# Shaping an antibody interface on an AlpA family regulator

The target is an AlpA family transcriptional regulator, or possibly one domain of it. Its binding site joins a basic, helical face to a neighboring patch of strands and loops. The binder is an antibody Fv.

Target sequence: MALAFSPIATPTLLRLPGVCAQVGLSKSQIYRLIRAGDFPPPVRLGANSVAWPADQIGMWVHEKISAVRLV

Starting heavy chain (HC) and light chain (LC) variable domains: VH: EVQLVESGGGLVQPGGSLRLSCAASGFSVNDYSIHWVRQAPGKGLEWLGEIDAKDSFIDYADSVKGRFTISADTSKNTAYLQMNSLRAEDTAVYYCARSDPGDIRIPLDYWGQGTLVTVSS VL: DIQMTQSPSSLSASVGDRVTITCRASQDIKFFLAWYQQKPGKAPKLLIYSADNLHSGVPSRFSGSGSGTDFTLTISSLQPEDFATYYCQQDLLYPFTFGQGTKVEIK

Folding the sequences together gives this model.
């Protein structure tokens, strides 16, 4: 019985620990990349709360993988 | 309580060198970024650079890159600003300030009281 | 570099006045805007972070608003201790940059 499945990347929000886990970088490394313009900045959820759209994180990872040049 | 104390300011001639210290207490410089910001007399604020000692990350403003070096000694809980090839326009009060690298929402939450550097013939 | 432009450069006001200071970024900085207060001979003090969040210990008469490129600091009822210079700062992208400052003086 197929109870549920995610047919495509369902829009969700990741908190910082989830972002770190997905990209294999520390908090400080992610923030440095944001400030260098090389990583998506977070969205604000409310006062004192931020998160990242999971699809933007996935796209960033895909771009890094695709940057590997094949000969 | 969080405290930063700058020291090492003084009078120096153009072309000279000076090393500033930023002694931190109430937190570890290994856990927080230390920033240097200066303010020329009667002028606004200019960010000079940042060090994250844990990640061995340092960045500089273009105005001081190549002349200034930021470093930290985590065993002394102190950050440093080495200033070389000083010019008259480097005359300013120099502040250190901290930020939490784990919280992108809050920039420079605590500042030292500053140390004056005067570059004059 | 992102340029931050404050307006006005100075203003004169009386105790009890509502004061508004604006800050414009040269490009979209989303919510990454802080406000600092600086009194003569003192270090800057963080008032507001993330455009509209009041820092701990800051009186509730201070408020911030805006996003994108246009931001506002408001003091709802000016007090004697509020005569100071105010700076905005963006912290989205390196290098971090400050506005030129707004001096609030006694009328």
């Amino acid at each position: 019985m197929a109870l549920a499945f995610s047919p495509i990347a369902t829009p969700t929000l990741l908190r910082l620990p989830g972002v770190c886990a997905q990209v294999g970088l520390s908090k400080s490394q992610i923030y440095r990349l944001i400030r260098a313009g090389d990583f998506p900045p977070p969205v604000r959820l409310g006062a004192n709360s931020v998160a990242w759209p999971a699809d933007q994180i996935g796209m960033w990872v895909h771009e890094k993988i695709s940057a590997v040049r094949l000969v | 309580e969080v405290q930063l104390v700058e020291s090492g300011g003084g009078l120096v001639q153009p072309g000279g060198s000076l090393r500033l210290s930023c002694a931190a207490s109430g937190f570890s410089v290994n856990d927080y970024s230390i920033h240097w910001v200066r303010q020329a007399p009667g002028k606004g604020l200019e960010w000079l650079g940042e060090i994250d000692a844990k990640d061995s990350f340092i960045d500089y403003a273009d105005s001081v890159k190549g002349r200034f070096t930021i470093s930290a000694d985590t065993s002394k809980n102190t950050a440093y600003l080495q200033m070389n090839s000083l010019r008259a326009e480097d005359t300013a009060v120099y502040y250190c300030a901290r930020s939490d690298p784990g919280d992108i929402r809050i920039p420079l939450d605590y500042w030292g009281q500053g140390t004056l550097v005067t570059v004059s013939s | 570099d992102i340029q931050m432009t404050q307006s006005p450069s100075s203003l004169s006001a009386s105790v009890g006045d509502r004061v508004t200071i604006t800050c414009r970024a040269s490009q979209d900085i989303k919510f990454f805007l802080a406000w600092y207060q600086q009194k003569p001979g003192k270090a800057p003090k963080l008032l507001i972070y993330s455009a509209d969040n009041l820092h701990s210990g800051v009186p509730s008469r201070f408020s911030g608003s805006g996003s994108g490129t246009d931001f506002t600091l408001t003091i709802s009822s000016l007090q004697p201790e509020d005569f100071a210079t105010y700076y905005c700062q963006q912290d989205l992208l390196y290098p971090f940059t400050f506005g030129q400052g707004t001096k609030v003086e006694i009328k």

Numbering is sequential along each chain, and residues without an HC or LC label belong to the target. All structures and binding effects are computed rather than measured.

The helical face presents Lys27, Tyr31, Arg32, Ile34 and Arg35. Initially, HC CDR2 meets Arg32, HC CDR3 reaches Tyr31, Ile34 and the loop residue Asn48, and LC CDR3 lies against Arg35. LC CDR1 and CDR2 cover Pro41, Pro42, Arg44 and Val50. Each mutant is compared with its parent, the best design so far.

## The CDR3 loops and the helical face

Carrying HC Arg105Lys/LC Phe96Leu, the modelled complex appears less stable than the parent. The arginine hydrogen-bonds to Asn48, whereas the lysine lies against Tyr31 and Arg35, where like charges may repel. HC Ile104 also leaves Tyr31 and Ile34, while LC Leu96 keeps its predecessor's contact with Arg35.

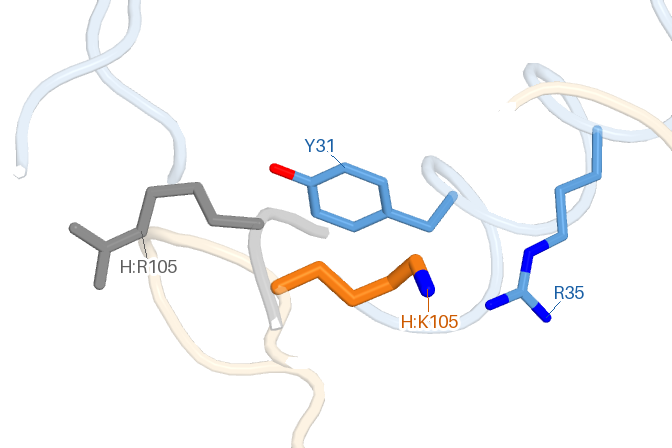
HC Arg105Lys near Tyr31 and Arg35, with the parent overlaid on the new pose (old side chain gray, new orange, target residues blue). Throughout, dashed lines are the polar contacts of just the one model drawn; a bond that most other predictions lack is treated as absent in the text.

When introduced into this binder, HC Asp103Leu/HC Ile104Val/LC Asp91Asn greatly impairs predicted binding. In the parent, HC Ile104 rests on Tyr31 and Ile34, and the aspartates graze Tyr31 and Arg35. The mutant has no reliable pose, but removing negative charge beside a basic surface is a plausible cost.

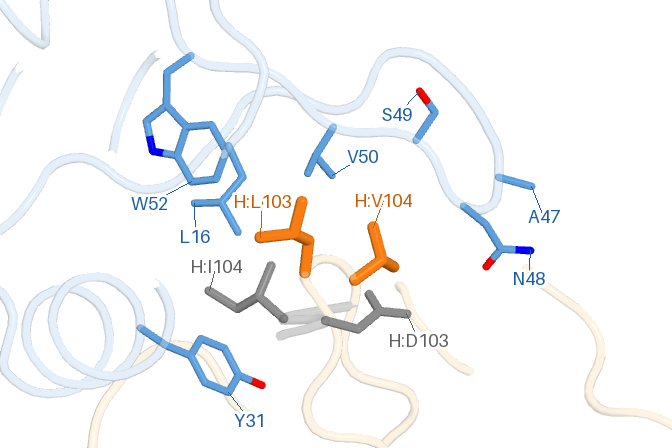
HC Ile104Val and HC Asp103Leu, with target residues including Tyr31, Asn48 and Val50.

In the HC Pro101Thr/HC Ile104Val/HC Pro107Ile mutant, predicted recognition of the target improves. HC position 104 moves from Tyr31 and Ile34 to Asn48, Ser49 and Val50, and HC Asp103 gains a backbone hydrogen bond with Tyr31. The new threonine and isoleucine only brush the target, so replacing the rigid prolines may act by letting the loop resettle. This mutant becomes the parent.

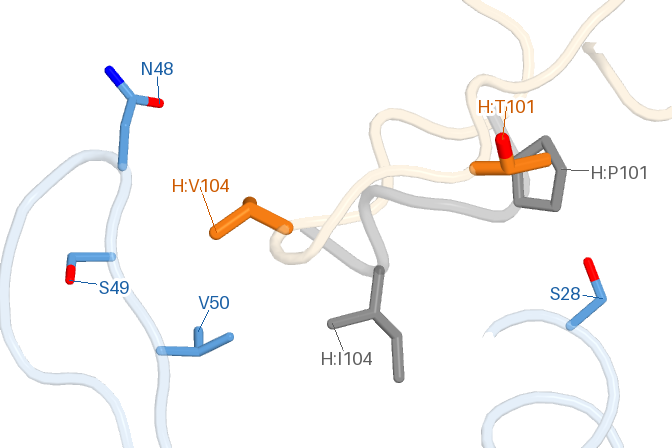
HC Ile104Val and HC Pro101Thr with Ser28, Asn48, Ser49 and Val50, the parent overlaid on the new pose.

Against the target, HC Arg105Tyr/LC Leu93Ser makes for a much worse predicted binder. The arginine, by now bonded to the Lys27 backbone and resting on Tyr31, gives way to a tyrosine that merely skims Arg35. The small serine gives up leucine's packing against Arg35, whose long side chain probably favors a nonpolar neighbor.

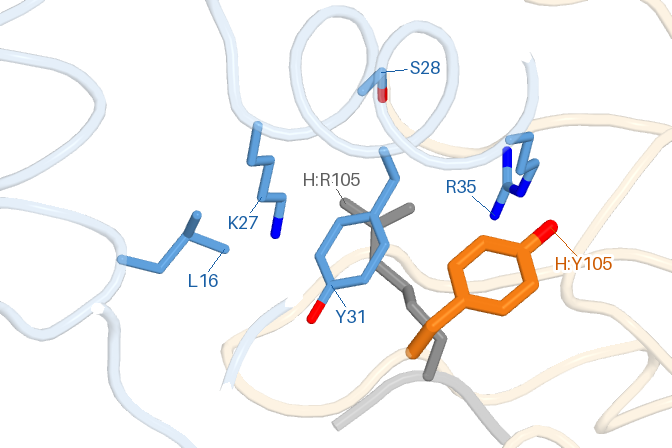
HC Arg105Tyr with Leu16, Lys27, Ser28, Tyr31 and Arg35.

## The light chain loops and their border with HC CDR3

For the HC Ile107Phe/LC Asp52Lys/LC Leu93Glu mutant, predicted binding deteriorates sharply. No dependable pose emerges. In the parent, LC Asp52 forms a salt bridge with Arg44, which a lysine would be expected to repel. The other mutations replace residues that brush or pack against Arg35, and may add to the loss.

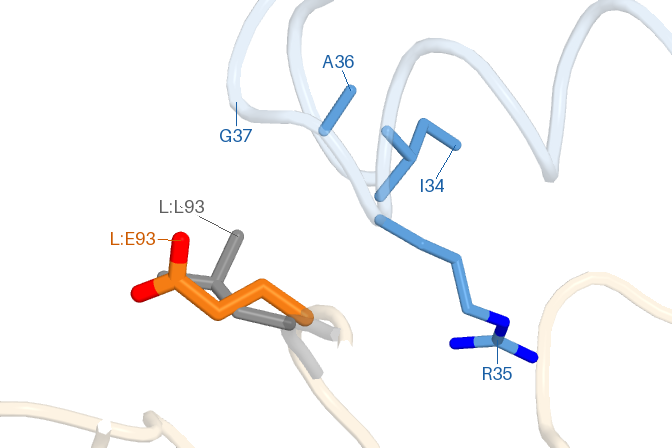
LC Leu93Glu, overlaid on the parent's pose, beside Ile34, Arg35, Ala36 and Gly37.

Carrying LC Phe31Ile/LC Asp91Gln/LC Leu92Ile, the modelled complex appears far less stable. The original residues respectively cover Arg44 and Val50, make a backbone hydrogen bond with Arg35, and rest on Pro41. The new pose is uncertain, though losing a flat ring over Arg44 and a charge near Arg35 could both matter.

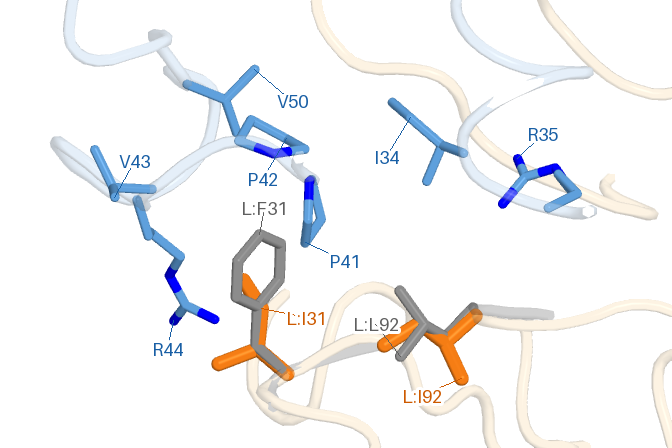
LC Phe31Ile and LC Leu92Ile, overlaid on the parent's pose, with target residues including Pro41, Arg44 and Val50.

When introduced into the parent, HC Gly102Asp/LC Phe31Trp/LC Asp91Glu improves predicted binding. Where glycine scarcely reached the target, HC Asp102 forms a salt bridge with Lys27 and a backbone hydrogen bond with Tyr31. The broader tryptophan ring keeps Arg44 and Val50 and extends to Pro42. LC Glu91 makes no lasting contact, but HC Asp103 and HC Val104 now make backbone hydrogen bonds with Arg35. Added charge pairing and ring surface are both plausible contributors, and all three mutations are carried forward.

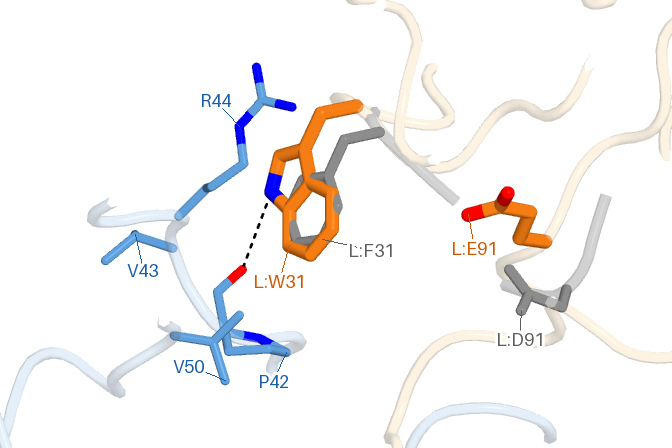
LC Phe31Trp and LC Asp91Glu with Pro42, Val43, Arg44 and Val50.

In the HC Arg105His/LC Leu92Tyr mutant, predicted recognition is about equal to that of the parent. Histidine loses the arginine's current hydrogen bonds to Ala47 and Asn48, and tyrosine only grazes Pro41, on which leucine packed. Gains elsewhere, including a salt bridge from HC Asp52 to Arg32, may compensate. The parent is retained.

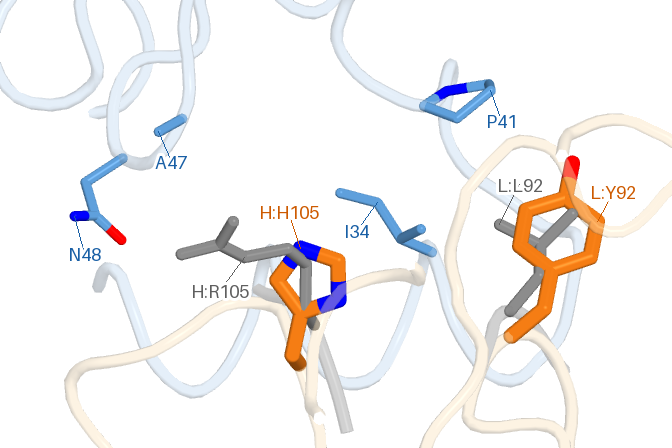
LC Leu92Tyr and HC Arg105His with Ile34, Pro41, Ala47 and Asn48.

Against the target, HC Val104Met/LC Asp52Gln makes for a far poorer predicted binder. Neutral glutamine gives up the salt bridge to Arg44. The longer methionine still packs on Tyr31 and reaches Ile34, but loses valine's contact with Pro42 and its backbone bond with Arg35. The Lys27 salt bridge also disappears, suggesting a disturbed HC CDR3, and new pairing with Arg32 does not make up the difference.

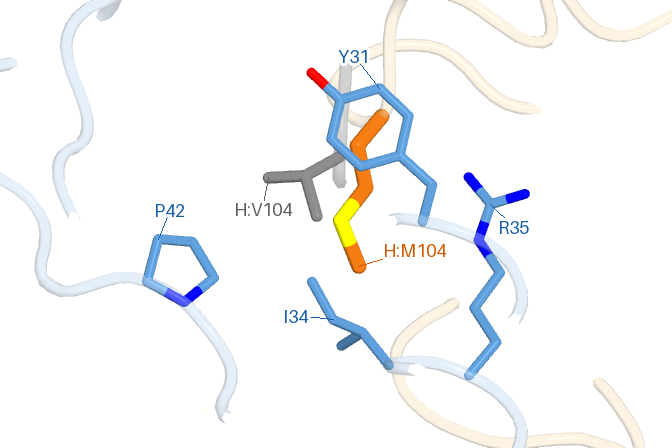
HC Val104Met with Tyr31, Ile34, Arg35 and Pro42.

## HC CDR2 and the surroundings of Arg32 and Arg35

For the HC Phe57Met/HC Ile106Trp/LC Ser50Asp mutant, predicted binding deteriorates. Methionine preserves packing on Arg32, and aspartate preserves the backbone bond with Arg44. The tryptophan, replacing an isoleucine that only brushed Arg35, settles on Tyr31 and Ile34. Its bulk may displace its neighbors, since HC Val104 leaves Tyr31 and both it and HC Asp103 lose their bonds with Arg35.

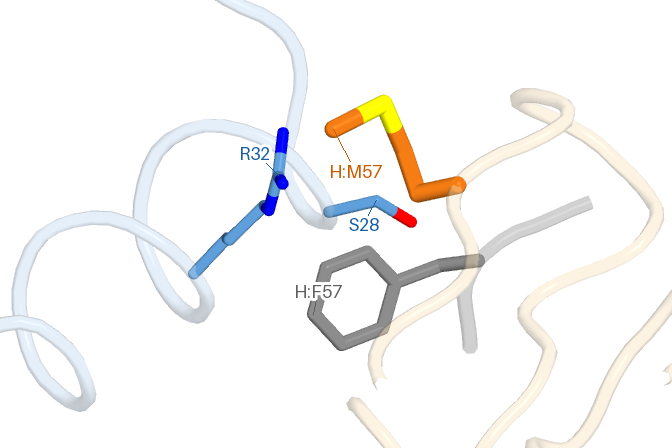
HC Phe57Met with Ser28 and Arg32.

Carrying HC Phe57Ser/LC Leu92Ile/LC Phe96Tyr, the modelled complex appears less stable. Serine is too short to cover Arg32 as the ring did, and tyrosine largely loses phenylalanine's contact with Arg35. LC position 92 shifts from Pro41 to Ile34. Thinner packing around both arginines is a likely explanation.

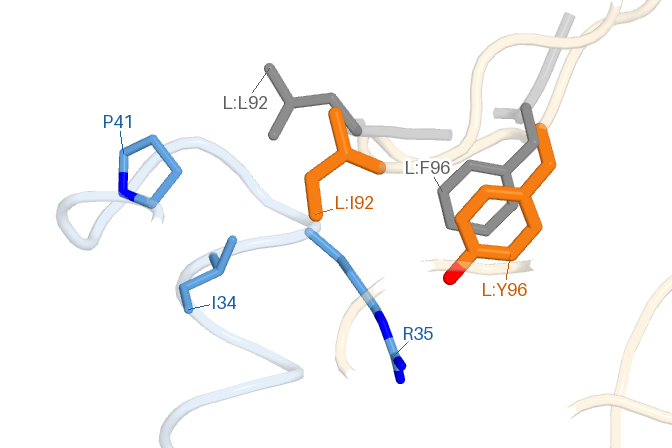
LC Leu92Ile and LC Phe96Tyr with Ile34, Arg35 and Pro41.

When introduced into the parent, HC Asp52Ser/HC Phe57Glu/LC Tyr94Gln impairs predicted binding. Glutamate keeps the packing on Arg32 and adds a salt bridge, while HC position 52 has no steady contact before or after. Glutamine retains the backbone-to-backbone bond with Arg35 but loses tyrosine's packing there. The new ion pair apparently cannot offset the removal of the rings and the aspartate.

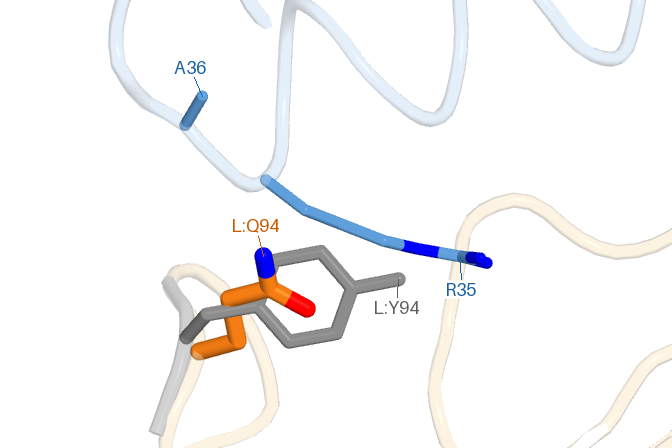
LC Tyr94Gln with Arg35 and Ala36.

## The surface around Pro41 and Arg44

In the LC Lys30Tyr/LC Phe32Leu/LC Asp52Ile mutant, predicted recognition is far poorer. In the parent, LC Lys30 and LC Phe32 cover Pro41 and Pro42, and LC Asp52 pairs with Arg44. No credible pose is found, but isoleucine cannot make that salt bridge, and leucine may fit the prolines less well than a flat ring.

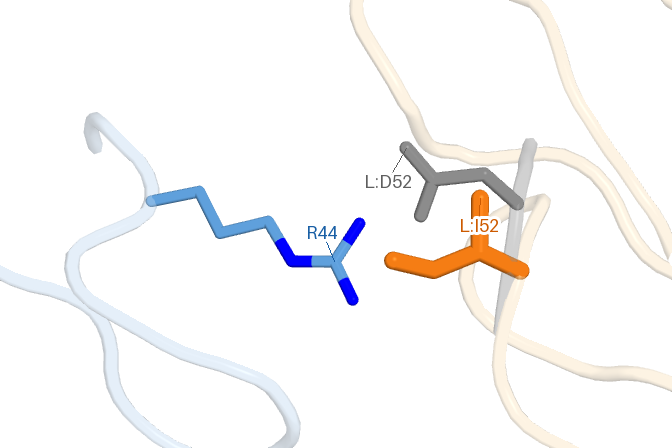
LC Asp52Ile with Arg44.

Against the target, LC Trp31Glu/LC Leu92Tyr/LC Tyr94Gln makes for a much weaker predicted binder. The pose is again unresolved. Leucine on Pro41 is replaced, and the rings lying on Arg44 and Arg35 both give way to polar side chains. Because LC Leu92Tyr was tolerated in an earlier combination, the lost rings are the likelier cause.

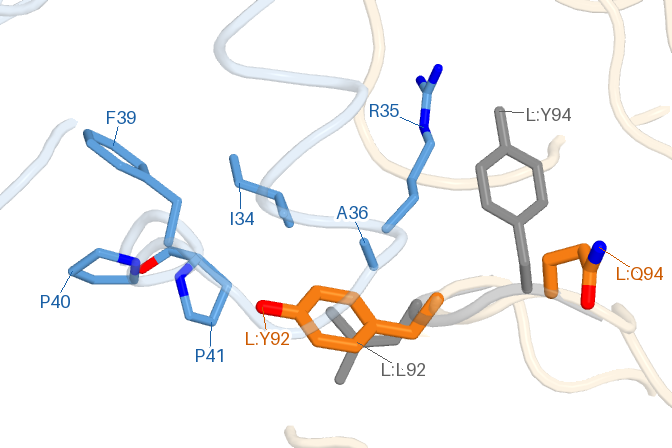
LC Leu92Tyr and LC Tyr94Gln, overlaid on the parent's pose, with target residues including Ile34, Arg35 and Pro41.

For the HC Thr101His/HC Ile106Met/LC Lys30Phe mutant, predicted binding declines. Phenylalanine packs on Pro41 as lysine did. Histidine and methionine lose light contacts with Lys27 and Arg35, respectively, and HC Asp102 loses its backbone bond with Tyr31. These small changes explain the result only in part.

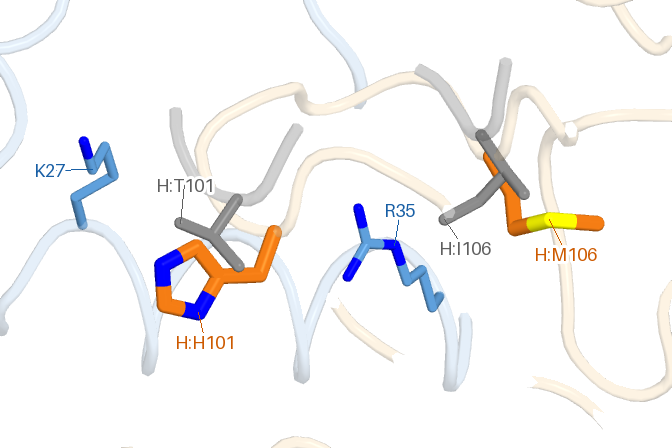
HC Thr101His and HC Ile106Met with Lys27 and Arg35.

Carrying HC Ile58Thr/LC Asn53Ile, the modelled complex appears more stable than the parent. LC position 53 trades a hydrogen bond to the Ala47 backbone for packing on Ala47 and Arg44, whose nonpolar portions may suit isoleucine. HC position 58 has no steady target contact in either form, yet nearby HC Asp52 and HC Asp55 regain salt bridges with Arg32. Either mutation could contribute, and both are kept.

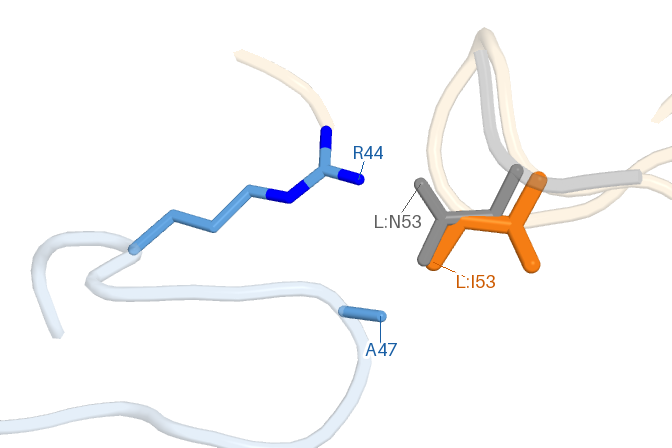
LC Asn53Ile with Arg44 and Ala47.

## The assembled interface

This last mutant is the best overall, with a confidently modelled interface and far better predicted binding than the starting design. It carries Ile58Thr/Pro101Thr/Gly102Asp/Ile104Val/Pro107Ile in the HC and Phe31Trp/Asn53Ile/Asp91Glu in the LC.

Final sequences: VH: EVQLVESGGGLVQPGGSLRLSCAASGFSVNDYSIHWVRQAPGKGLEWLGEIDAKDSFTDYADSVKGRFTISADTSKNTAYLQMNSLRAEDTAVYYCARSDTDDVRIILDYWGQGTLVTVSS VL: DIQMTQSPSSLSASVGDRVTITCRASQDIKWFLAWYQQKPGKAPKLLIYSADILHSGVPSRFSGSGSGTDFTLTISSLQPEDFATYYCQQELLYPFTFGQGTKVEIK

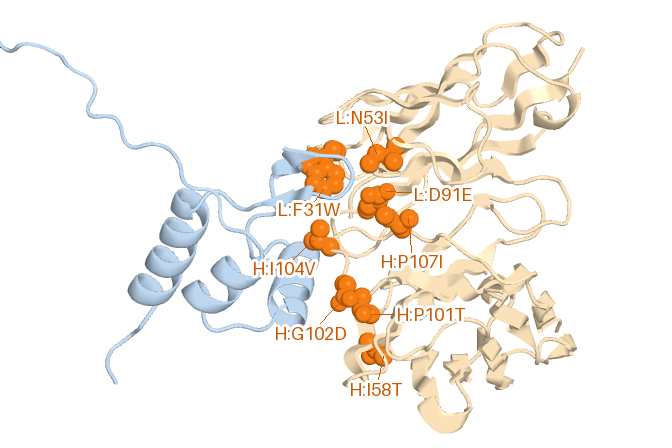
The whole final complex, with the target pale blue, the binder pale orange and side chains that differ from the start as orange spheres.

Since no mutation is tested alone, preferences at single positions remain inferences. The predictions favor acidic side chains facing the target's positive charges: HC Asp102 at Lys27, HC Asp52 and HC Asp55 at Arg32, and LC Asp52 at Arg44.

They also favor aromatic or aliphatic cover for the arginines, supplied by HC Phe57 on Arg32, LC Leu93, LC Tyr94 and LC Phe96 on Arg35, and LC Trp31 and LC Ile53 on Arg44. LC Phe32 and LC Leu92 provide similar surfaces for the prolines. In HC CDR3, the favored arrangement has compact HC Val104 against Tyr31, Ile34 and Pro42, backbone bonds with Arg35, and HC Arg105 reaching Ala47 and Asn48, although histidine is tolerated there in one combination.

The predictions argue against neutralizing or reversing the charge of LC Asp52, exchanging the packing rings for polar residues, and enlarging the side chains at HC positions 104 and 106.